Design review of an antibody Fv against a Chloroflexota HTH domain-containing protein

The target was a helix-turn-helix (HTH) domain-containing protein from Chloroflexota, possibly a single domain of it. Its site combined helical surfaces with neighbouring loops and short strands.

Target sequence: MFGNKQRKQERLQEIAEVLQQHEAISQAALARQLQMNRATLHKDLADLEKAGILLAEDDAGRLSLFSWRRRR

Starting Fv: VH: QVQLPESGPRLVKPSETLSLTCSVSGESIDAEGTVWTWIRQHPGKGLEWIGNIYIFGLKYYSPSLKTRLTISIDTSKNQFYLRLNSATAADTAVYYCARLRSTREKDDGSIEIDKVWGQGTTVTVSS VL: DIVMTQSPLSLPVTPGEPASISCRSSQSPLNRTLYNNRDWYLQKPGQSPQLLIYLLSNRASGVPDRFSGSGSGTYFTLKISRVEAEDVGVYYCMQRNISLYTFGQGTKVEIK

Predicted structure:
Amino acid sequence: MFGNKQRKQERLQEIAEVLQQHEAISQAALARQLQMNRATLHKDLADLEKAGILLAEDDAGRLSLFSWRRRR
Amino acid sequence: QVQLPESGPRLVKPSETLSLTCSVSGESIDAEGTVWTWIRQHPGKGLEWIGNIYIFGLKYYSPSLKTRLTISIDTSKNQFYLRLNSATAADTAVYYCARLRSTREKDDGSIEIDKVWGQGTTVTVSS
Amino acid sequence: DIVMTQSPLSLPVTPGEPASISCRSSQSPLNRTLYNNRDWYLQKPGQSPQLLIYLLSNRASGVPDRFSGSGSGTYFTLKISRVEAEDVGVYYCMQRNISLYTFGQGTKVEIK
């Protein structure tokens, strides 16, 4: 795997853009749409979380960008 | 305590580059879950978002400024920067840097968000 | 382009009475979870803005419980159950996604 920072930056930005387009999407469907290896996508999703782009997962295991509200 | 003083020239001539520095103290600029932001406020008007920078080099710019705008980060100096080329009088504003931090609690999944603003610096673009 | 329209733009209040500010986004997001990415800020006279409400309805640290947020679709609201004199200033709504933050034009709240 080539360690070019520009390519990783562009890949992370593309993942985030696609996530914004879906209310919920499975990791498998996301990988297919991005034409990405599943293992690489999994690592990139963890890096998005580290960057503060938070993810939520529903009961069916589908991903969305975070919209969690605390009700008190 | 996190503090975000803005600094840079307060007068800029038209066509020159507006350049500002946000100096971050009280935390590391590459802290996880953190978005570094520039926002401005024109005289007598509301807030306008300029752009964000994240760790890993992700950055997003306001579409109206994108062609003139560069936001960058220097982790060794714990600073991030605003560079706006080809300044005009319309760029006269108070400029703020800000930090939004999101933390996820592991035990219940709740999200806490905290935002810190700099004190703001006035930049005037005038011949 | 997304436009955030606040109403009212000016809100004279009497301390002890309720107040309400609304904000409308000009576009429906493709993703309904983005409706929750709505925040409220207060800029008190002579100060930097401060976060009041994040993610539609969560109070920021130190914000009194007289402030509450709600909304759905393109429309969201900040309510103050009993206004206090210290609540004066300009209130801004903001809608965000990863690539775009958009502020409303502001609502000036002042004592009658």

Numbering ran sequentially along each chain, not by an antibody scheme. At the start, the heavy-chain CDR-H2 loop lay against target Leu12, Gln13, Ala51 and Ile53, while CDR-H3 reached target Glu49 and Leu54. The light-chain loops covered target Gln20, Glu23 and Ser67. Every structure and every effect on binding was computed, not measured. Each candidate was made from, and compared with, the best design so far, called the reference.

1. Heavy-chain arginine 104 to phenylalanine, with light-chain isoleucine 98 to leucine, was predicted to be strongly detrimental to binding. In the reference, heavy-chain Arg104 formed a salt bridge with target Glu49 and a hydrogen bond to the backbone of target Leu55. Light-chain Ile98, in CDR-L3, rested against target Ala16, Gln20, Ile53 and Leu65. The candidate could not be placed reliably and was dropped. Phenylalanine's inability to make either polar interaction was a plausible cause, though the edits were not separated.

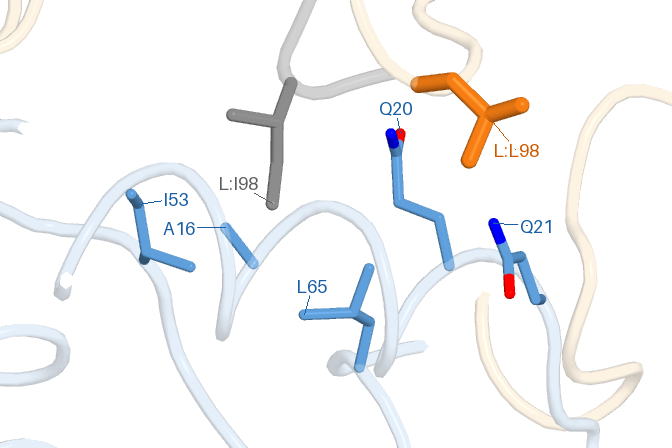
Light-chain isoleucine 98 to leucine, laid onto the reference pose, with the old side chain gray, the new one orange, and target Ala16, Gln20, Ile53 and Leu65 blue. Dashes in these pictures mark polar contacts in a single prediction; some don't hold up in repeat predictions, and the text doesn't count them.

2. For light-chain threonine 33 to arginine, predicted affinity showed no real departure from the reference. This CDR-L1 threonine had touched target Ser67. Arginine reached target Ser64 and hydrogen-bonded to the backbone of target Glu23, while its own backbone bonded to target Ser67. The cost of ordering a long, flexible side chain may have offset these contacts. The edit was not kept.

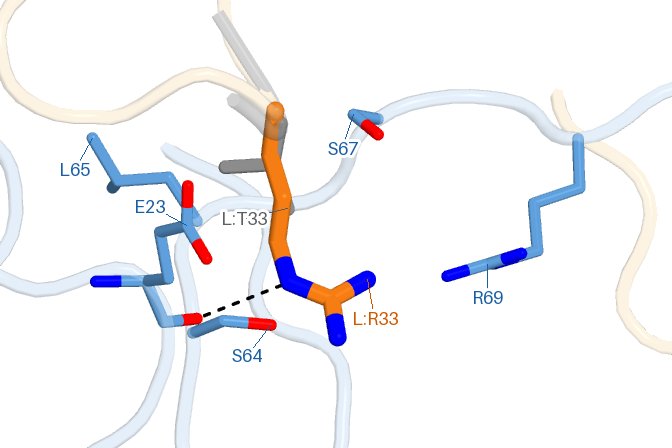
Light-chain threonine 33 to arginine, beside target Glu23, Ser64 and Ser67.

3. The heavy-chain glutamate 112 to glutamine candidate was expected to bind about as tightly as the reference. Neither residue made a lasting target contact from this CDR-H3 position, which suggested that its charge mattered little. Heavy-chain Phe56 lost contact with target Lys50 at no evident cost. The reference stayed.

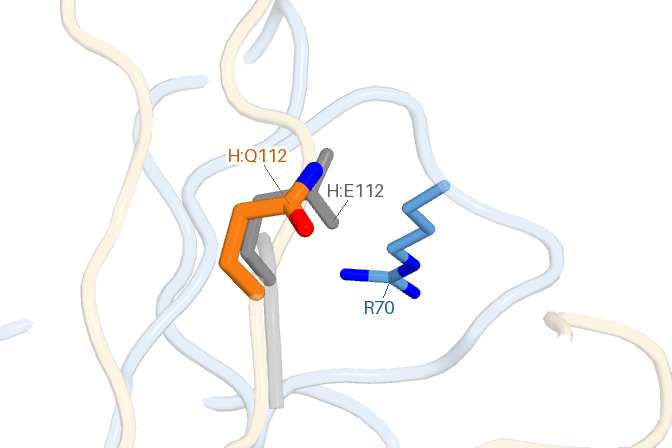
Heavy-chain glutamate 112 to glutamine, shown with target Arg70.

4. According to the prediction, heavy-chain arginine 104 to tyrosine with light-chain asparagine 58 to glutamate bound worse than the reference. Tyrosine found no steady partner, forfeiting the links to target Glu49 and Leu55. In CDR-L2, glutamate formed a salt bridge with target Arg69, which asparagine had only grazed. The binder also shifted, and heavy-chain Leu58 came away from target Gln13. The new charge pair apparently did not cover the losses, and neither edit was kept.

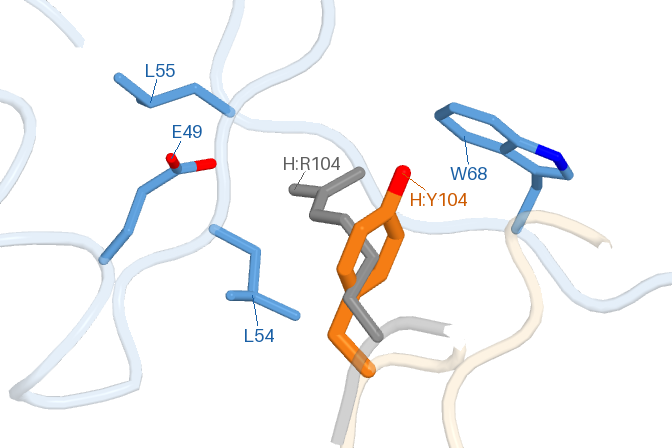
Heavy-chain arginine 104 to tyrosine, with target Glu49, Leu54, Leu55 and Trp68.

5. Light-chain isoleucine 98 to valine was predicted to be neutral for binding. Valine still met target Ala16, Gln20, Ile53 and Leu65, and its backbone still bonded to target Gln20, so a smaller branched side chain seemed sufficient. Light-chain Ser99 gained a hydrogen bond to that glutamine, while CDR-L1 lost some packing. Isoleucine was retained.

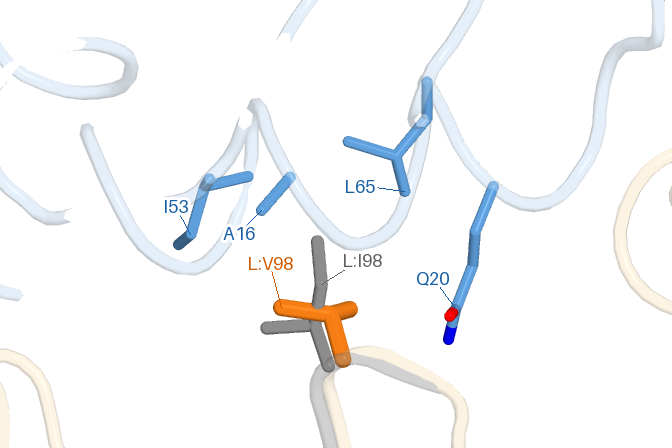
Light-chain isoleucine 98 to valine, among target Ala16, Gln20, Ile53 and Leu65.

6. For heavy-chain glycine 33 to arginine with heavy-chain valine 35 to proline, computed affinity declined steeply. In CDR-H1, the glycine had shared a backbone-to-backbone hydrogen bond with target Lys50, and the valine had brushed target Ala51. No dependable complex emerged, and the pair was discarded. Either added bulk or proline's rigidity could have distorted the loop that presented this bond.

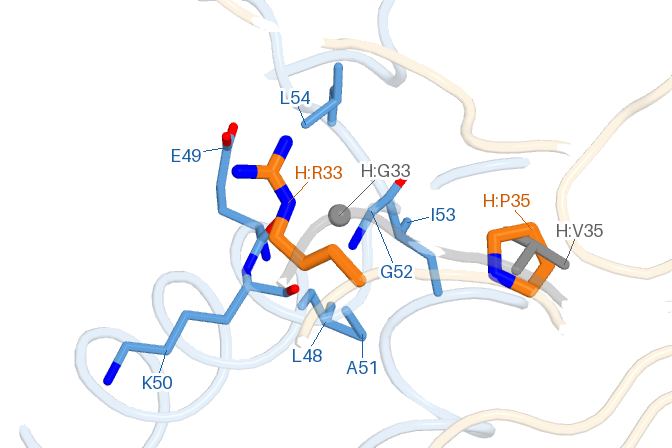
Heavy-chain glycine 33 to arginine and valine 35 to proline, laid onto the reference pose near target Lys50 and Ala51.

7. The heavy-chain leucine 58 to tyrosine candidate was modelled as binding far less tightly than the reference. This CDR-H2 leucine had nestled against target Leu12 and Gln13. With tyrosine, the binder's placement became uncertain, suggesting that a large, hydroxyl-bearing ring did not fit against this helix. The edit was dropped.

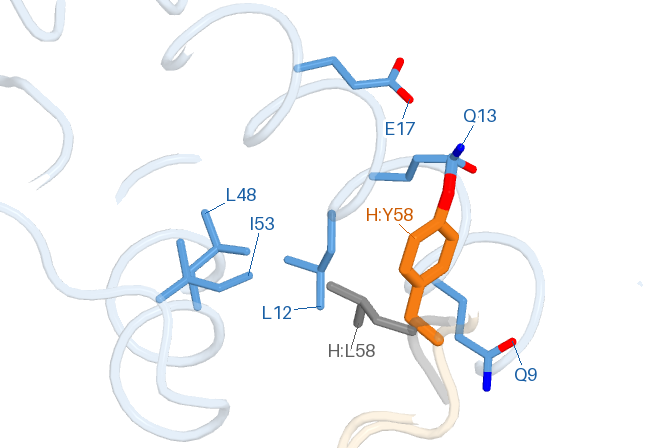
Heavy-chain leucine 58 to tyrosine, with target Leu12, Gln13 and Ile53.

8. In the prediction, heavy-chain tyrosine 60 to glutamine with light-chain leucine 56 to tryptophan bound far worse. The CDR-H2 tyrosine had leaned on target Gln13, whereas the CDR-L2 leucine had no regular target partner. Without a trustworthy structure, loss of the heavy-chain ring could not be distinguished from crowding by the new light-chain ring. Neither edit went forward.

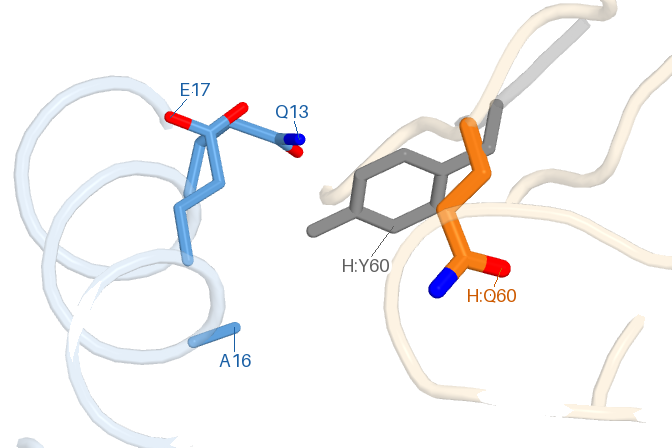
Heavy-chain tyrosine 60 to glutamine, beside target Gln13, Ala16 and Glu17.

9. Heavy-chain arginine 104 to glycine was predicted to be severely detrimental to binding. It removed the side chain that engaged target Glu49 and the backbone of target Leu55, and no well-defined binding mode remained. Made alone, this edit indicated that the arginine was an anchor, consistent with candidates 1 and 4, although glycine may also have loosened CDR-H3. Arginine stayed.

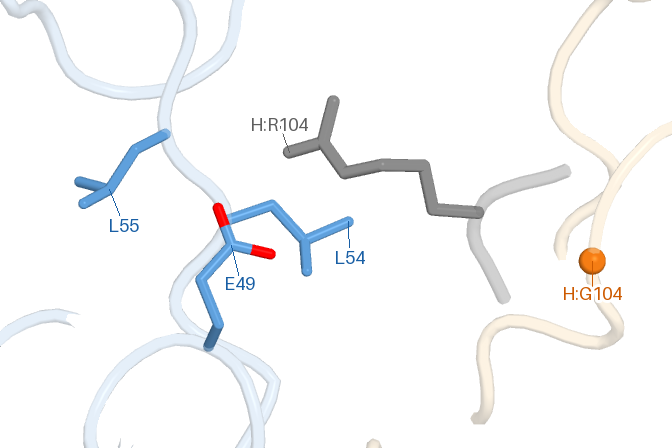
Heavy-chain arginine 104 to glycine, laid onto the reference pose with target Glu49, Leu54 and Leu55.

10. For heavy-chain leucine 58 to isoleucine, predicted affinity improved over the reference. Isoleucine preserved the contacts with target Leu12 and Gln13 and also reached target Ile53, although CDR-L1 gave up some contacts with target His22, Glu23 and Ser67. Branching closer to the backbone probably fitted this hydrophobic patch better, without tyrosine's bulk. This candidate became the reference.

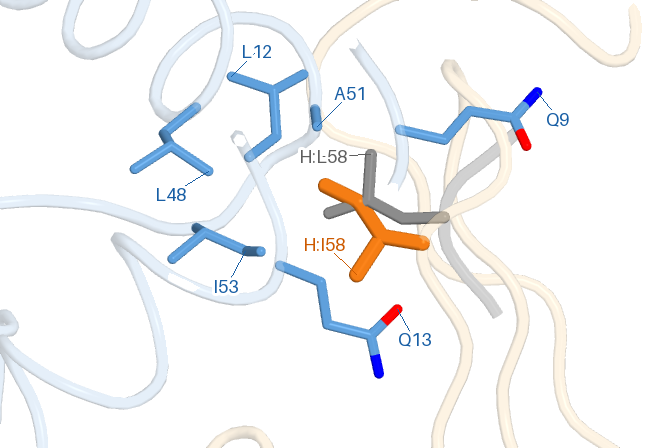
Heavy-chain leucine 58 to isoleucine, among target Leu12, Gln13 and Ile53.

11. The candidate carrying heavy-chain isoleucine 58 to asparagine and heavy-chain lysine 59 to serine was expected to bind much less tightly. It had no reliable orientation on the target and was set aside. The lysine had bonded to target Gln13 through its backbone, as serine could in principle also do. A polar amide facing target Leu12 and Ile53 was therefore the likelier problem, though it was not tested alone.

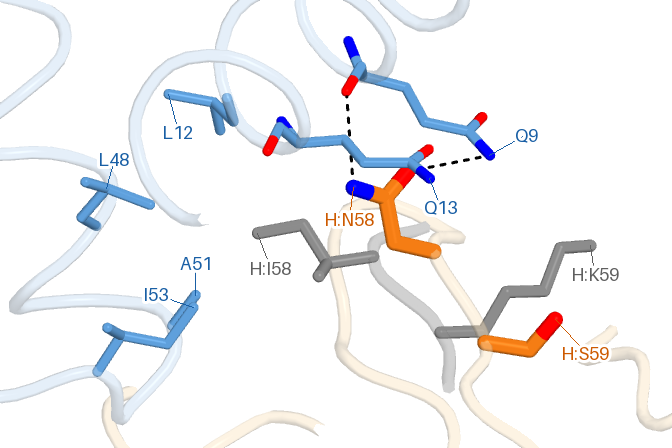
Heavy-chain isoleucine 58 to asparagine and lysine 59 to serine, with target Leu12, Gln13 and Ile53.

12. According to the prediction, heavy-chain lysine 59 to tyrosine with heavy-chain tyrosine 60 to tryptophan bound better than the reference. Heavy-chain Tyr59 kept the backbone bond to target Gln13. At heavy-chain position 60, tyrosine had touched target Gln13 and Glu17. Tryptophan also covered target Ala16 and Ile53 and hydrogen-bonded to target Glu17, while light-chain Ile98 lost contact with target Ala16. The broad indole ring and its NH donor offered a plausible explanation, but neither edit was isolated. Both entered the reference.

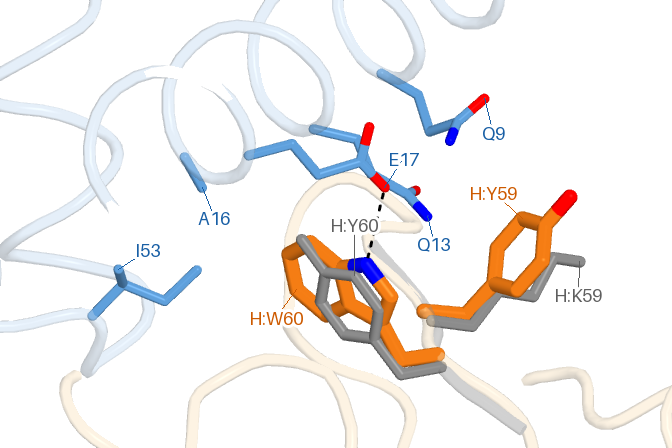
Heavy-chain lysine 59 to tyrosine and tyrosine 60 to tryptophan, with target Gln13, Ala16, Glu17 and Ile53.

13. For heavy-chain tryptophan 60 to histidine, computed affinity fell far below the reference. Histidine only skimmed target Gln13 and Glu17, losing the hydrogen bond and the reach to target Ala16 and Ile53. Heavy-chain Ile58 also parted from target Gln13, and light-chain Asn97 from target Gln20. The smaller, more polar ring seemed unable to span this surface, so tryptophan stayed.

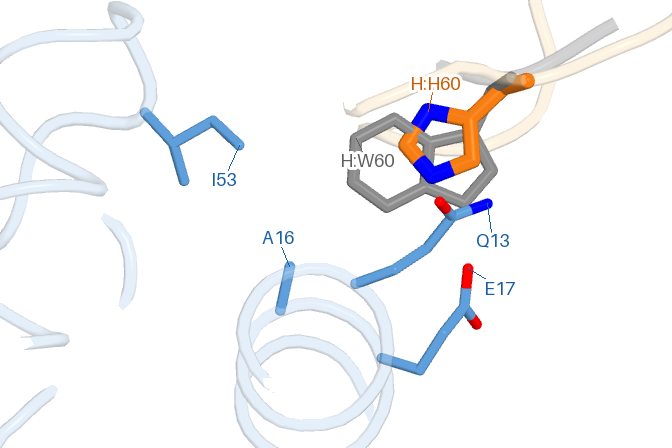
Heavy-chain tryptophan 60 to histidine, beside target Gln13, Ala16, Glu17 and Ile53.

14. The candidate with heavy-chain tyrosine 54 to serine and light-chain serine 99 to leucine was modelled as binding less tightly. The CDR-H2 tyrosine had covered target Ala51 and Ile53. Its replacement touched only the alanine and bonded to its backbone. The CDR-L3 edit exchanged a glancing contact with target Gln20 for one with target Ile53. Light-chain Arg32 gained a salt bridge to target Glu23, but heavy-chain Trp60 lost its bond to target Glu17. Reduced hydrophobic cover may have contributed, and both edits were dropped.

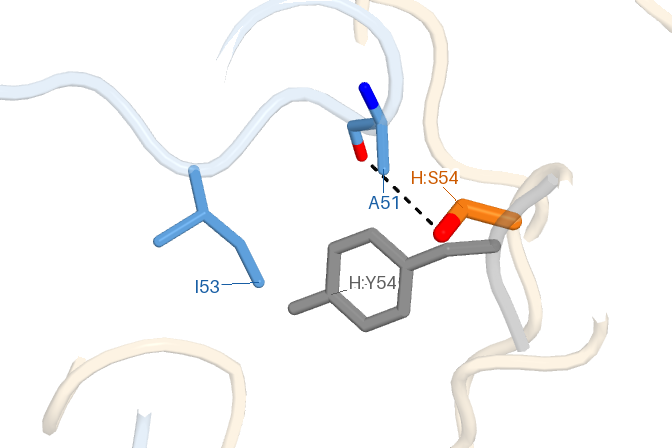
Heavy-chain tyrosine 54 to serine, with target Ala51 and Ile53.

15. In the prediction, heavy-chain phenylalanine 56 to valine with light-chain tyrosine 35 to arginine bound worse. The CDR-H2 phenylalanine had spanned target Leu12 and Asp47, whereas valine met target Leu12 and Ala51. Heavy-chain Ile55 lost target Lys50 and Ala51, and heavy-chain Ile58 lost target Ile53. Arginine gave a previously unengaged CDR-L1 position a salt bridge to target Glu23, but the looser CDR-H2 packing seemingly outweighed it. The reference stood.

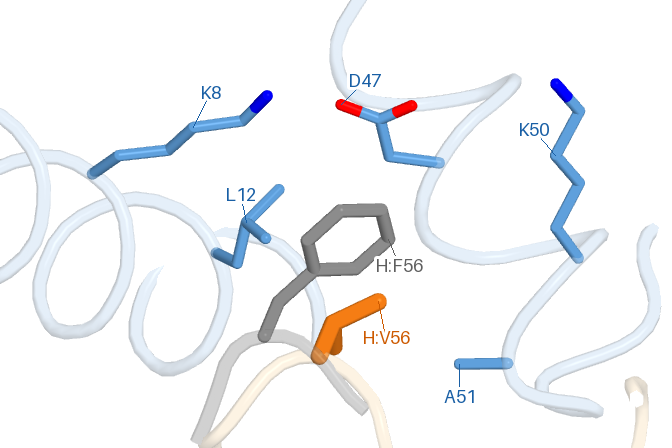
Heavy-chain phenylalanine 56 to valine, among target Leu12, Asp47 and Ala51.

16. Heavy-chain phenylalanine 56 to lysine, with light-chain asparagine 97 to leucine, was predicted to be detrimental to binding. Lysine formed a salt bridge with target Asp47 but lost target Leu12. In CDR-L3, leucine lay against target Gln20 as asparagine had. Together with candidate 15, this suggested a preference for the aromatic ring, although each comparison included a second edit. Neither edit was kept.

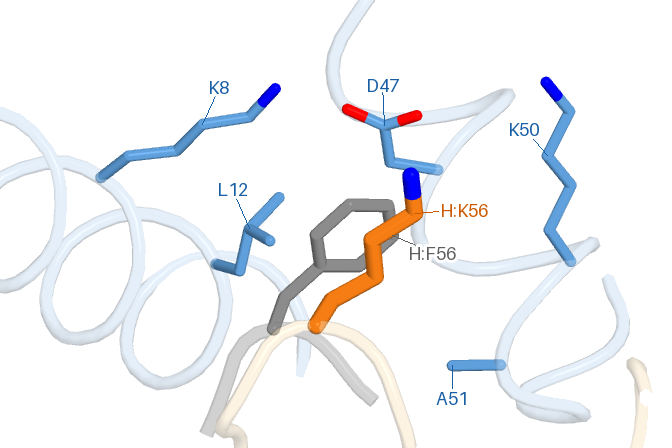
Heavy-chain phenylalanine 56 to lysine, with target Lys8, Leu12, Asp47 and Lys50.

17. For heavy-chain glycine 57 to glutamate with light-chain threonine 33 to lysine, predicted affinity rose above the reference. In CDR-H2, glutamate settled against target Gln9, which glycine had scarcely reached. The threonine no longer had a steady contact, whereas lysine lay along target Glu23 and Ser64, hydrogen-bonding to the former's backbone and to the latter. Its own backbone bonded to target Ser67, and light-chain Leu30 gained contact with target Gln20. Either longer side chain could have helped by extending the interface. Both edits entered the reference.

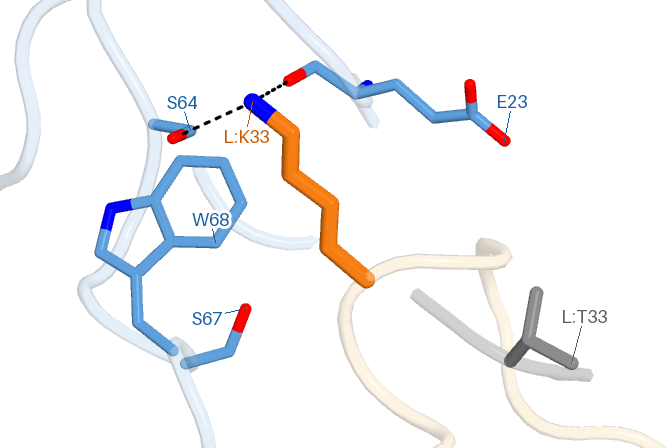
Light-chain threonine 33 to lysine, with the old binder laid onto the new pose beside target Glu23, Ser64 and Ser67.

18. The candidate with light-chain arginine 32 to serine and light-chain lysine 33 to asparagine was expected to bind about as tightly as the reference. Serine kept the backbone bond to target Glu23 and replaced arginine's packing there with a hydrogen bond. Asparagine lost target Ser64 and the packing against target Glu23, but preserved the bonds to target Glu23 and Ser67. Positive charge thus appeared dispensable here. The reference was unchanged.

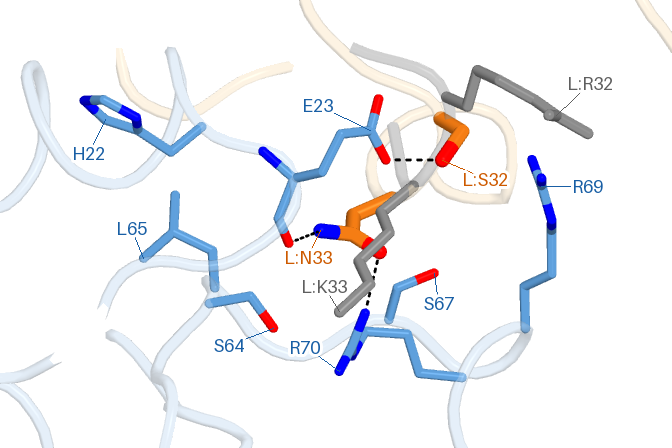
Light-chain arginine 32 to serine and lysine 33 to asparagine, with target Glu23, Ser64 and Ser67.

The best design overall was candidate 17, which had a confidently modelled interface and was predicted to bind far better than the start. It had acquired heavy-chain Glu57, Ile58, Tyr59 and Trp60, and light-chain Lys33.

Final Fv: VH: QVQLPESGPRLVKPSETLSLTCSVSGESIDAEGTVWTWIRQHPGKGLEWIGNIYIFEIYWYSPSLKTRLTISIDTSKNQFYLRLNSATAADTAVYYCARLRSTREKDDGSIEIDKVWGQGTTVTVSS VL: DIVMTQSPLSLPVTPGEPASISCRSSQSPLNRKLYNNRDWYLQKPGQSPQLLIYLLSNRASGVPDRFSGSGSGTYFTLKISRVEAEDVGVYYCMQRNISLYTFGQGTKVEIK

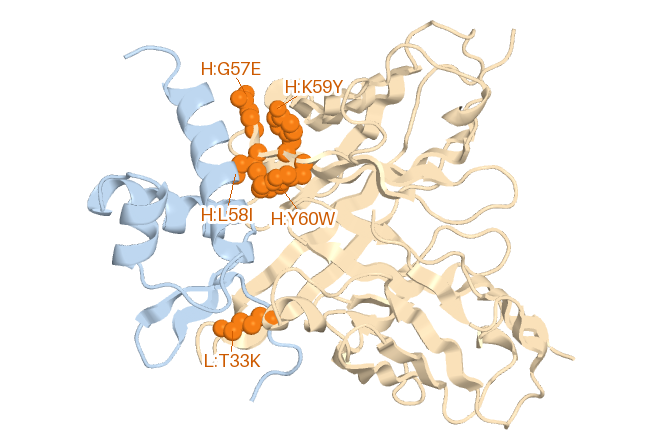
The whole final complex, with the target pale blue, the binder pale orange, and side chains that differ from the start as orange spheres.

The predictions favored a closely fitted, hydrophobic CDR-H2 supported by a charged CDR-H3 anchor. The clearest preferences were heavy-chain Arg104 against target Glu49 and Leu55, compact heavy-chain Ile58 against target Leu12 and Ile53, and broad heavy-chain Trp60 across target Gln13, Ala16 and Glu17. Paired edits gave weaker support for keeping heavy-chain Gly33 and Val35 and the rings of heavy-chain Tyr54 and Phe56, and for combining heavy-chain Glu57 with light-chain Lys33. Light-chain positions 32 and 33 tolerated different polar residues, and light-chain position 98 accepted isoleucine or valine. The predictions disfavored replacing the arginine anchor, shrinking the CDR-H2 rings, placing bulky or polar residues at heavy-chain position 58, and giving up established packing for a new salt bridge.